Side-chain preferences of an antibody Fv against a BrnT family toxin

A threonine, flanked by a histidine and a proline, sits in a short loop joining a helix to a strand in the target, a BrnT family toxin. The loop offers hydrogen-bonding groups, while the strands nearby carry largely nonpolar side chains. Every structure and every verdict on binding here comes from computation, not experiment.

Target sequence: MKLDGFEWDDGNWPKCAKHSVSKAEIEFVLMHTPMVMPDRSPVTQEARFNAVGVTEQGRHLFVVFTLRPRGEGMRLRPISARYMHEKEIKRYEQ

Starting antibody Fv: VH: QVQLVQSGAEVKKPGASVKVSCKAFGYTSTNYTIHWVRQAPGQGLEWVGWIAFSIGETNYAQKFQGRVTMTRDTSISTAYMELSRLRSDDTAVYYCARQKPITKILVIWGQGTMVTVSS VL: DIQMTQSPSSVSASVGDRVTIACRASESVKNKLNWYQQRPGKAPQLLIYAASTLQSGVPSRFSGSGSGTDFTLTINSLQPEDFATYYCQQGKKVPLTFGGGTKLEIK

Predicted starting complex, target first:
Amino acid sequence: MKLDGFEWDDGNWPKCAKHSVSKAEIEFVLMHTPMVMPDRSPVTQEARFNAVGVTEQGRHLFVVFTLRPRGEGMRLRPISARYMHEKEIKRYEQ
Amino acid sequence: QVQLVQSGAEVKKPGASVKVSCKAFGYTSTNYTIHWVRQAPGQGLEWVGWIAFSIGETNYAQKFQGRVTMTRDTSISTAYMELSRLRSDDTAVYYCARQKPITKILVIWGQGTMVTVSS
Amino acid sequence: DIQMTQSPSSVSASVGDRVTIACRASESVKNKLNWYQQRPGKAPQLLIYAASTLQSGVPSRFSGSGSGTDFTLTINSLQPEDFATYYCQQGKKVPLTFGGGTKLEIK
Repeated sequence: MKLDGFEWDDGNWPKCAKHSVSKAEIEFVLMHTPMVMPDRSPVTQEARFNAVGVTEQGRHLFVVFTLRPRGEGMRLRPISARYMHEKEIKRYEQ
Repeated sequence: QVQLVQSGAEVKKPGASVKVSCKAFGYTSTNYTIHWVRQAPGQGLEWVGWIAFSIGETNYAQKFQGRVTMTRDTSISTAYMELSRLRSDDTAVYYCARQKPITKILVIWGQGTMVTVSS
Repeated sequence: DIQMTQSPSSVSASVGDRVTIACRASESVKNKLNWYQQRPGKAPQLLIYAASTLQSGVPSRFSGSGSGTDFTLTINSLQPEDFATYYCQQGKKVPLTFGGGTKLEIK
């Protein structure tokens, strides 16, 4: 399945961002080799995924997102995004 | 410990396609990214792209857009790189490499697959 | 794209010598600079990441330094097994890019 970019609308932006996380930072992390895993807190209708990655400025970001069909491809829909605390970062780097 | 084993050497004519496989041993998680890097004879290393194994997300170097397709089969822990419309300057050893978590550090490399394109 | 320039392209040295290899990025990559060793006929192997951190199992005679745009790989007391080609690679952003390589030949 081909990933065709991002889905942004009033339903998820700016609501998904905490503490001044930018749309550009979310997009950068999701497009620059993030560590991706299924979300263990399932939503009954739609599978969620967690991504851990590093912004261009070097900050670690935790992003929850879903995949939405669009034509023959899929778009990434961010649901929440936050900067990570140091202890949390170490858990994912090991 | 993780090991990457690639498919064998290929000889192709211009205009054909090639599909190289890269099987991971010793690790069953899907939380990793595989990069493809090629090296023409006597030349340096050139990045082709990456695939995130968990969801199949890909990113290709602009030079290869439209000619490369990266896929994976999670049931057999195998990544694939297919390059179409081959030219003589696609002759190279093609490596798969696994990055460290979160960072773009290529920590484990496959043995390489020689692809020769000759008329 | 971030261009990586490596120098020298080749060097001949004797066992026991100190060898220094330079790598320059066209824009700051902060500390996101990695070094690889490639022995003849073999795949590259990670030596150093984050500019100066040695990968597990790498001998202490290897060291890396630098930040931003200018980086150096140093081999102290060169050994016969160090005969190889060395590549730097920036890991700040895609596309990943490599230096042109430095071939180390032992006299």

Binder residues take the prefix H: or L: for the heavy or light chain, and unprefixed residues belong to the target. Numbering is sequential along each chain.

The first candidate carries H:K104R in CDR-H3 and comes out far ahead of the start in the prediction. The starting design cannot be placed reliably on the target, whereas H:Arg104 rests against Thr33 and hydrogen bonds to it and to the His32 backbone. Both side chains are positive, so the advantage probably lies in arginine's broad guanidinium group and its several donors. The edit is kept.

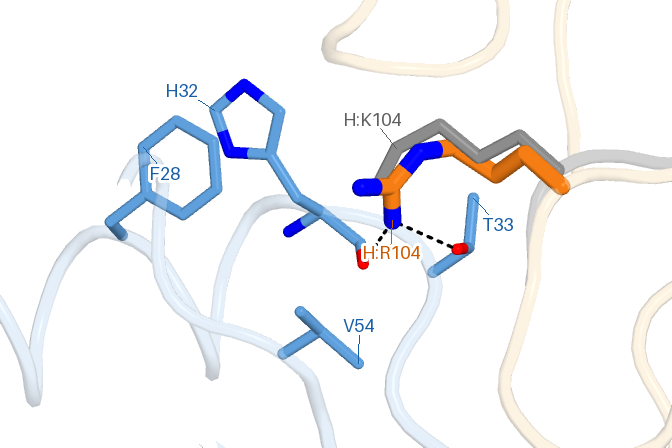
H:K104R beside Phe28, His32, Thr33 and Val54, with the old side chain gray, the new one orange and target residues blue. These views use one predicted model apiece and draw its polar contacts as dashes; the description keeps to bonds found in a majority of the models.

With H:P101V, in the same loop, predicted affinity is far lower than for the best design so far. H:Pro101 lies against Met35 and Glu93, and the valine variant has no dependable placement. Proline may hold the loop in a suitable shape, and it stays.

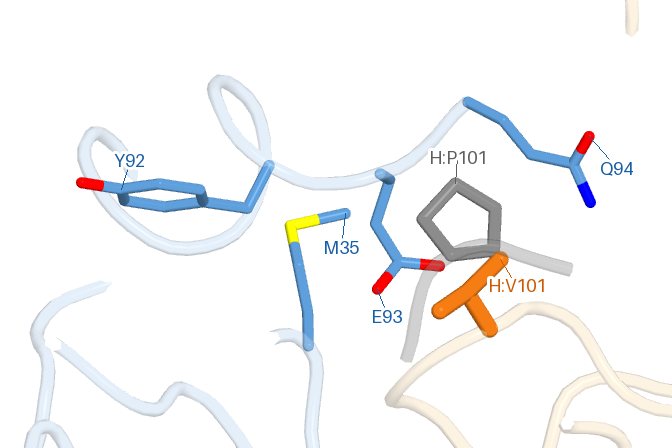
H:P101V near Met35, Tyr92 and Glu93.

Next door, H:I102H is computed to be strongly unfavorable. H:Ile102 nestles among Val52, Gly53, His60, Tyr92 and Glu93, but with histidine the binding mode becomes uncertain. A flat, polar ring presumably fits this recess less well than a branched hydrocarbon, so isoleucine remains.

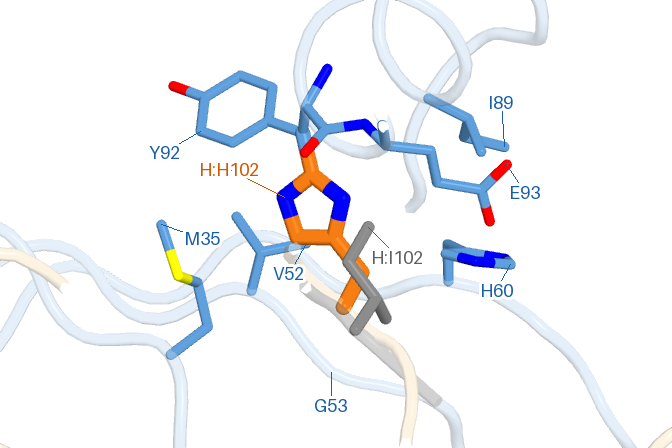
H:I102H among Val52, Gly53, His60, Tyr92 and Glu93.

A candidate combining H:E57V in CDR-H2 with H:R104N comes out behind in the prediction and is set aside. H:Val57 keeps the contact with Leu3 and adds Leu67, while its neighbors gain backbone hydrogen bonds to Met1. H:Asn104 still bonds to Thr33 but no longer to the His32 backbone, and CDR-H1 loses packing against Thr33 and Met35. Asparagine's shorter reach is a plausible cost, although the two edits are not separated.

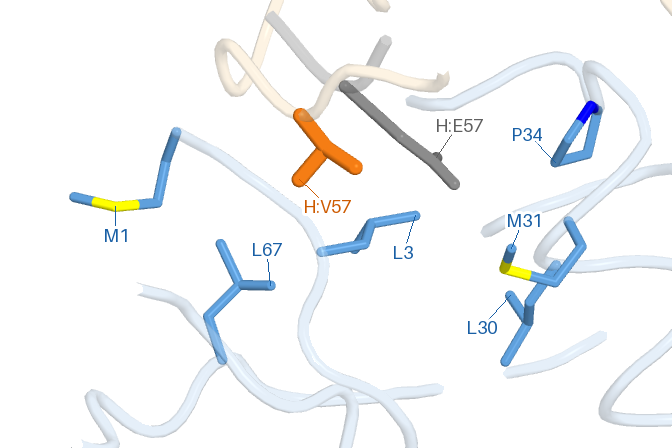
H:E57V near Met1, Leu3 and Leu67.

Predicted affinity is higher when H:T58A in CDR-H2 is paired with L:K92L in CDR-L3. Position H:58 only grazes Met1 before and after, and L:Leu92 trades lysine's packing against Glu56 for glancing contacts with Phe28 and Glu56. The gains appear elsewhere: H:Gly56 forms a backbone hydrogen bond with Met1, and H:Gln99 bonds to the Thr33 backbone, though L:Lys30 loses its bond to the Gln57 backbone. The interface may settle differently, but neither edit can be credited alone. Both are carried forward.

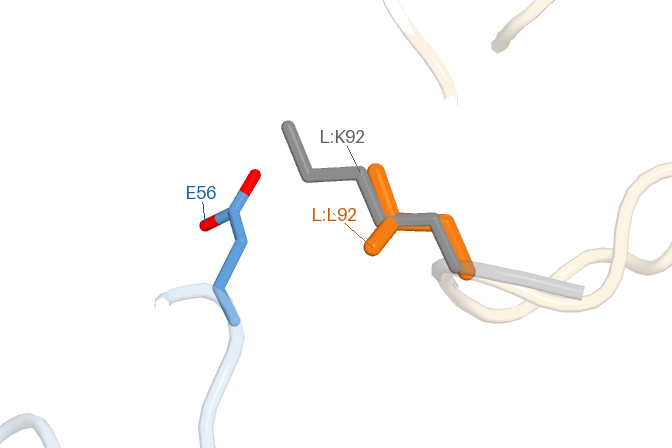
L:K92L beside Glu56.

Together, the CDR-H2 edits H:S54V and H:I55L leave predicted affinity about unchanged and are not kept. H:Val54 replaces serine's hydrogen bond to the Val36 backbone with packing against Val36 and Pro38. H:Leu55 retains isoleucine's contacts with Met1, Val36, Phe49 and Phe65 and adds Leu67, while H:Gln99 loses its bond to the Thr33 backbone. Extra nonpolar contact may roughly offset the lost hydrogen bonds.

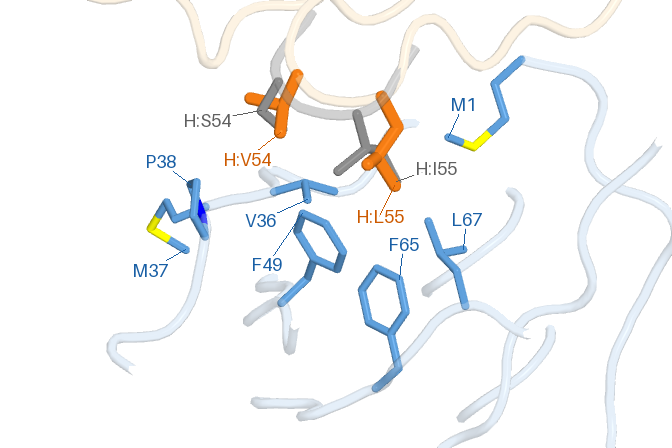
H:S54V and H:I55L near Val36, Pro38, Phe49, Phe65 and Leu67.

In CDR-H1, H:T30V is computed to be about neutral. Threonine only brushes Val36, and valine makes no lasting contact, as befits a peripheral position. The bond between H:Gly56 and Met1 disappears without evident cost, and the best design so far stands.

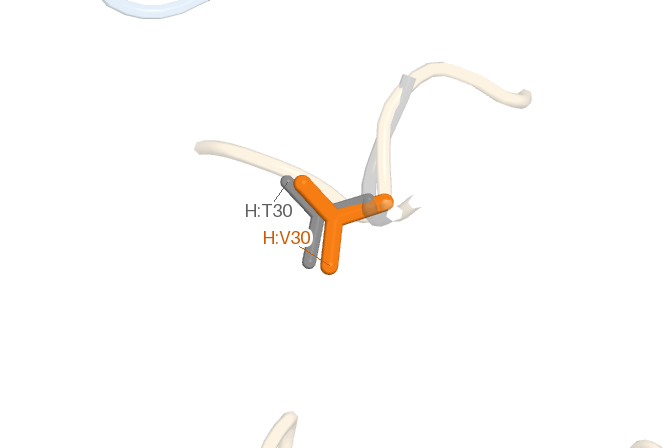
H:T30V, with no target residue close enough to be drawn.

The candidate with H:I102T and the CDR-L3 edit L:V94L comes out roughly level in the prediction and is not adopted. H:Thr102 gives up His60 and Tyr92 but still touches Val52, Gly53 and Glu93, now hydrogen bonding to the last. L:Leu94 keeps its contact with His32, adds a bond to it through the binder's backbone and reaches Thr33. Threonine, branched like isoleucine, may be an adequate substitute, or the light-chain gains may mask a loss.

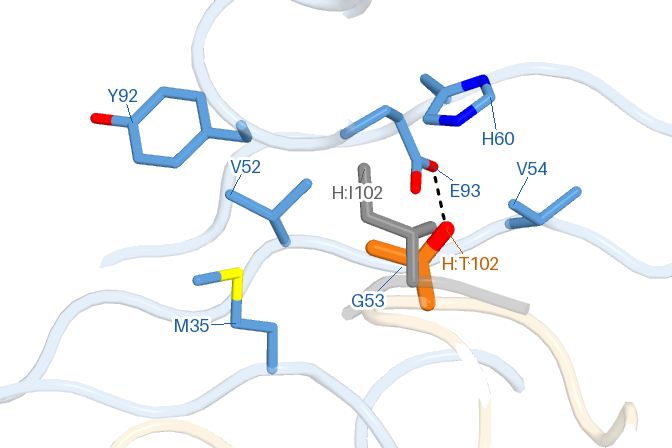
H:I102T among Val52, Gly53, His60, Tyr92 and Glu93.

H:R104E falls far behind in the prediction and is dropped. Where arginine bonds to His32 and Thr33, glutamate yields no trustworthy model of the complex. Its carboxylate reverses the charge and cannot donate a hydrogen bond to a backbone carbonyl, which probably contributes.

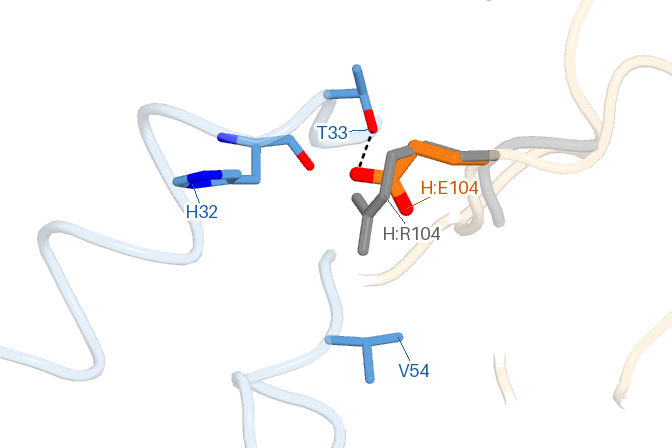
H:R104E beside His32, Thr33 and Val54.

Predicted affinity is much lower with H:T33F in CDR-H1. The binder's H:Thr33 sits against the target's Thr33 and bonds to the Pro34 backbone, whereas the variant finds no convincing position. A phenyl ring cannot make that bond and is likely too bulky here, so threonine stays.

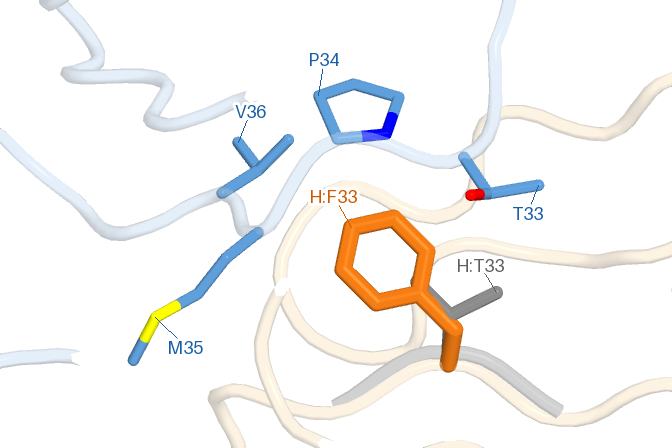
H:T33F, laid onto the earlier design's pose, near the target's Thr33, Pro34, Met35 and Val36.

Combining H:N31P in CDR-H1 with H:N59E in CDR-H2 is computed to be highly unfavorable, and neither is kept. H:Pro31 retains Met37 but exchanges Met35 for Val36. H:Glu59 touches and hydrogen bonds to His32, where asparagine merely skims Met31, and H:Gly56 loses its bond to Met1. These contacts do not explain so large a drop.

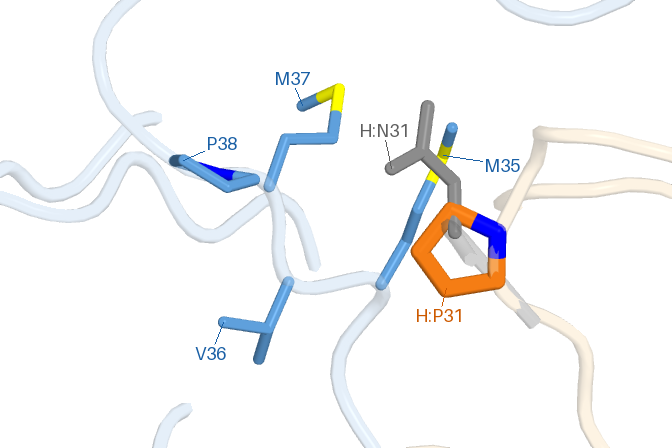
H:N31P near Met35, Val36, Met37 and Pro38.

The H:I102G candidate comes out far behind in the prediction and is discarded. Glycine gains a backbone hydrogen bond with Val54, and H:Thr103 gains one to Thr33, but all of isoleucine's packing vanishes, along with the H:Gly56 bond to Met1. The new bonds apparently cannot compensate for an empty recess and a more flexible loop.

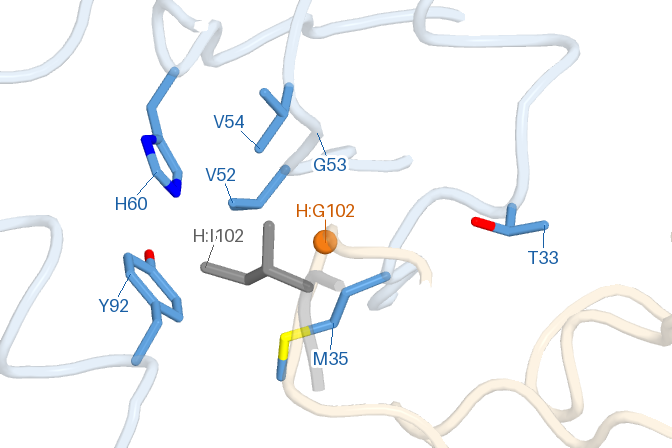
H:I102G near Val52, Gly53, Val54, His60 and Tyr92.

When H:I102W accompanies L:V94L, predicted affinity is far lower, and the pair is rejected. No reliable complex emerges to compare with isoleucine in its recess and L:Val94 against His32. Because L:V94L is tolerated alongside H:Thr102, tryptophan is the likely cause, presumably through its size.

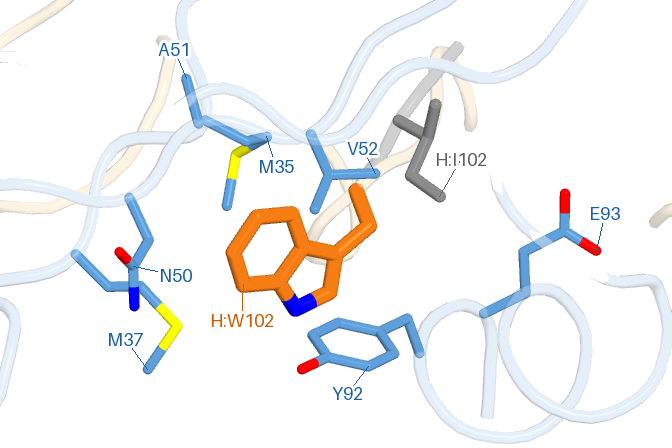
H:I102W near Met35, Val52, Tyr92 and Glu93.

On its own, H:E57L is computed to be favorable and is carried forward. Glutamate touches only Leu3, while leucine lies against Met1, Leu3 and Leu76. Around it, H:Ala58 gains a backbone hydrogen bond with Leu3, H:Asn59 meets Leu3 and H:Ala52 meets Val36. Replacing a charge with hydrocarbon seems to let CDR-H2 settle along this nonpolar patch at the target's N-terminus.

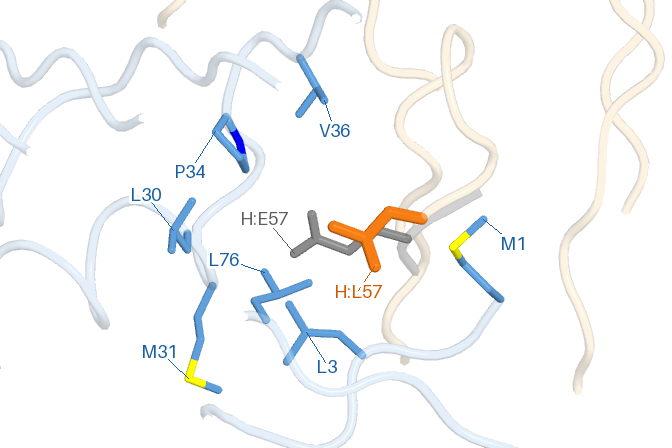
H:E57L near Met1, Leu3, Val36 and Leu76.

The CDR-H3 pair H:Q99S and H:R104L comes out far behind the best design so far in the prediction and is not retained. Serine loses glutamine's hydrogen bonds to Thr33, and leucine still touches Thr33 but cannot bond to the His32 backbone. H:Ile102 also slips away from His60 and Tyr92. New bonds from H:Trp50 and H:Asn59 to the Met31 backbone appear insufficient compensation, and each edit's share of the loss is unknown.

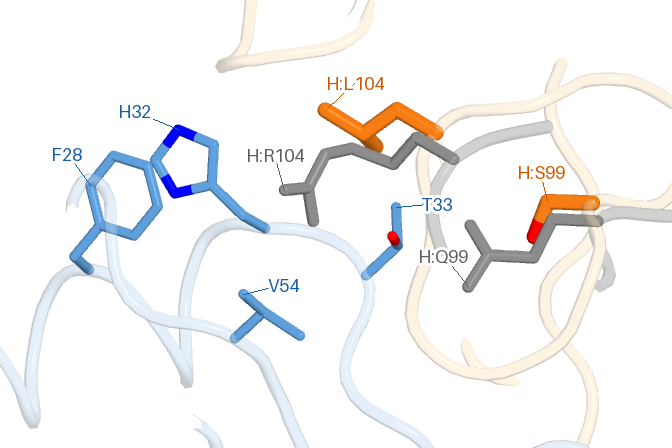
H:Q99S and H:R104L beside Phe28, His32, Thr33 and Val54.

The best design overall carries H:E57L, H:T58A, H:K104R and L:K92L. Its interface is modelled with confidence, and its predicted affinity is far higher than that of the start.

Final sequence: VH: QVQLVQSGAEVKKPGASVKVSCKAFGYTSTNYTIHWVRQAPGQGLEWVGWIAFSIGLANYAQKFQGRVTMTRDTSISTAYMELSRLRSDDTAVYYCARQKPITRILVIWGQGTMVTVSS VL: DIQMTQSPSSVSASVGDRVTIACRASESVKNKLNWYQQRPGKAPQLLIYAASTLQSGVPSRFSGSGSGTDFTLTINSLQPEDFATYYCQQGLKVPLTFGGGTKLEIK

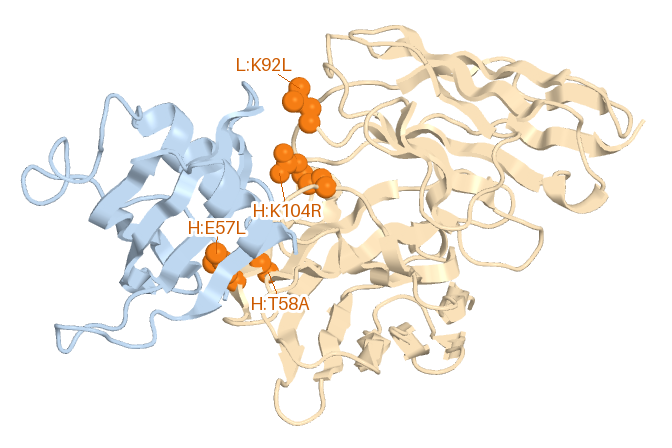
The whole final complex, with the target pale blue, the binder pale orange and side chains that differ from the start as orange spheres.

Against this target, the predictions favor hydrogen bonds to the loop from His32 to Pro34, supplied by arginine at H:104, glutamine at H:99 and a compact threonine at H:33. They favor a medium-sized, branched side chain at H:102 for the recess near Val52 and Tyr92, preceded by proline at H:101. In CDR-H2 they favor aliphatic residues, with H:Ile55 against Val36, Phe49 and Phe65 and H:Leu57 against Met1, Leu3 and Leu76, while the adjacent backbone pairs with the target's N-terminus. CDR-L3 completes the modelled interface at His32 and Glu56, where L:Lys93 forms a salt bridge to the glutamate. The clearest things to avoid are lysine or glutamate at H:104, glycine or an aromatic ring at H:102, valine at H:101, phenylalanine at H:33 and, less severely, glutamate at H:57.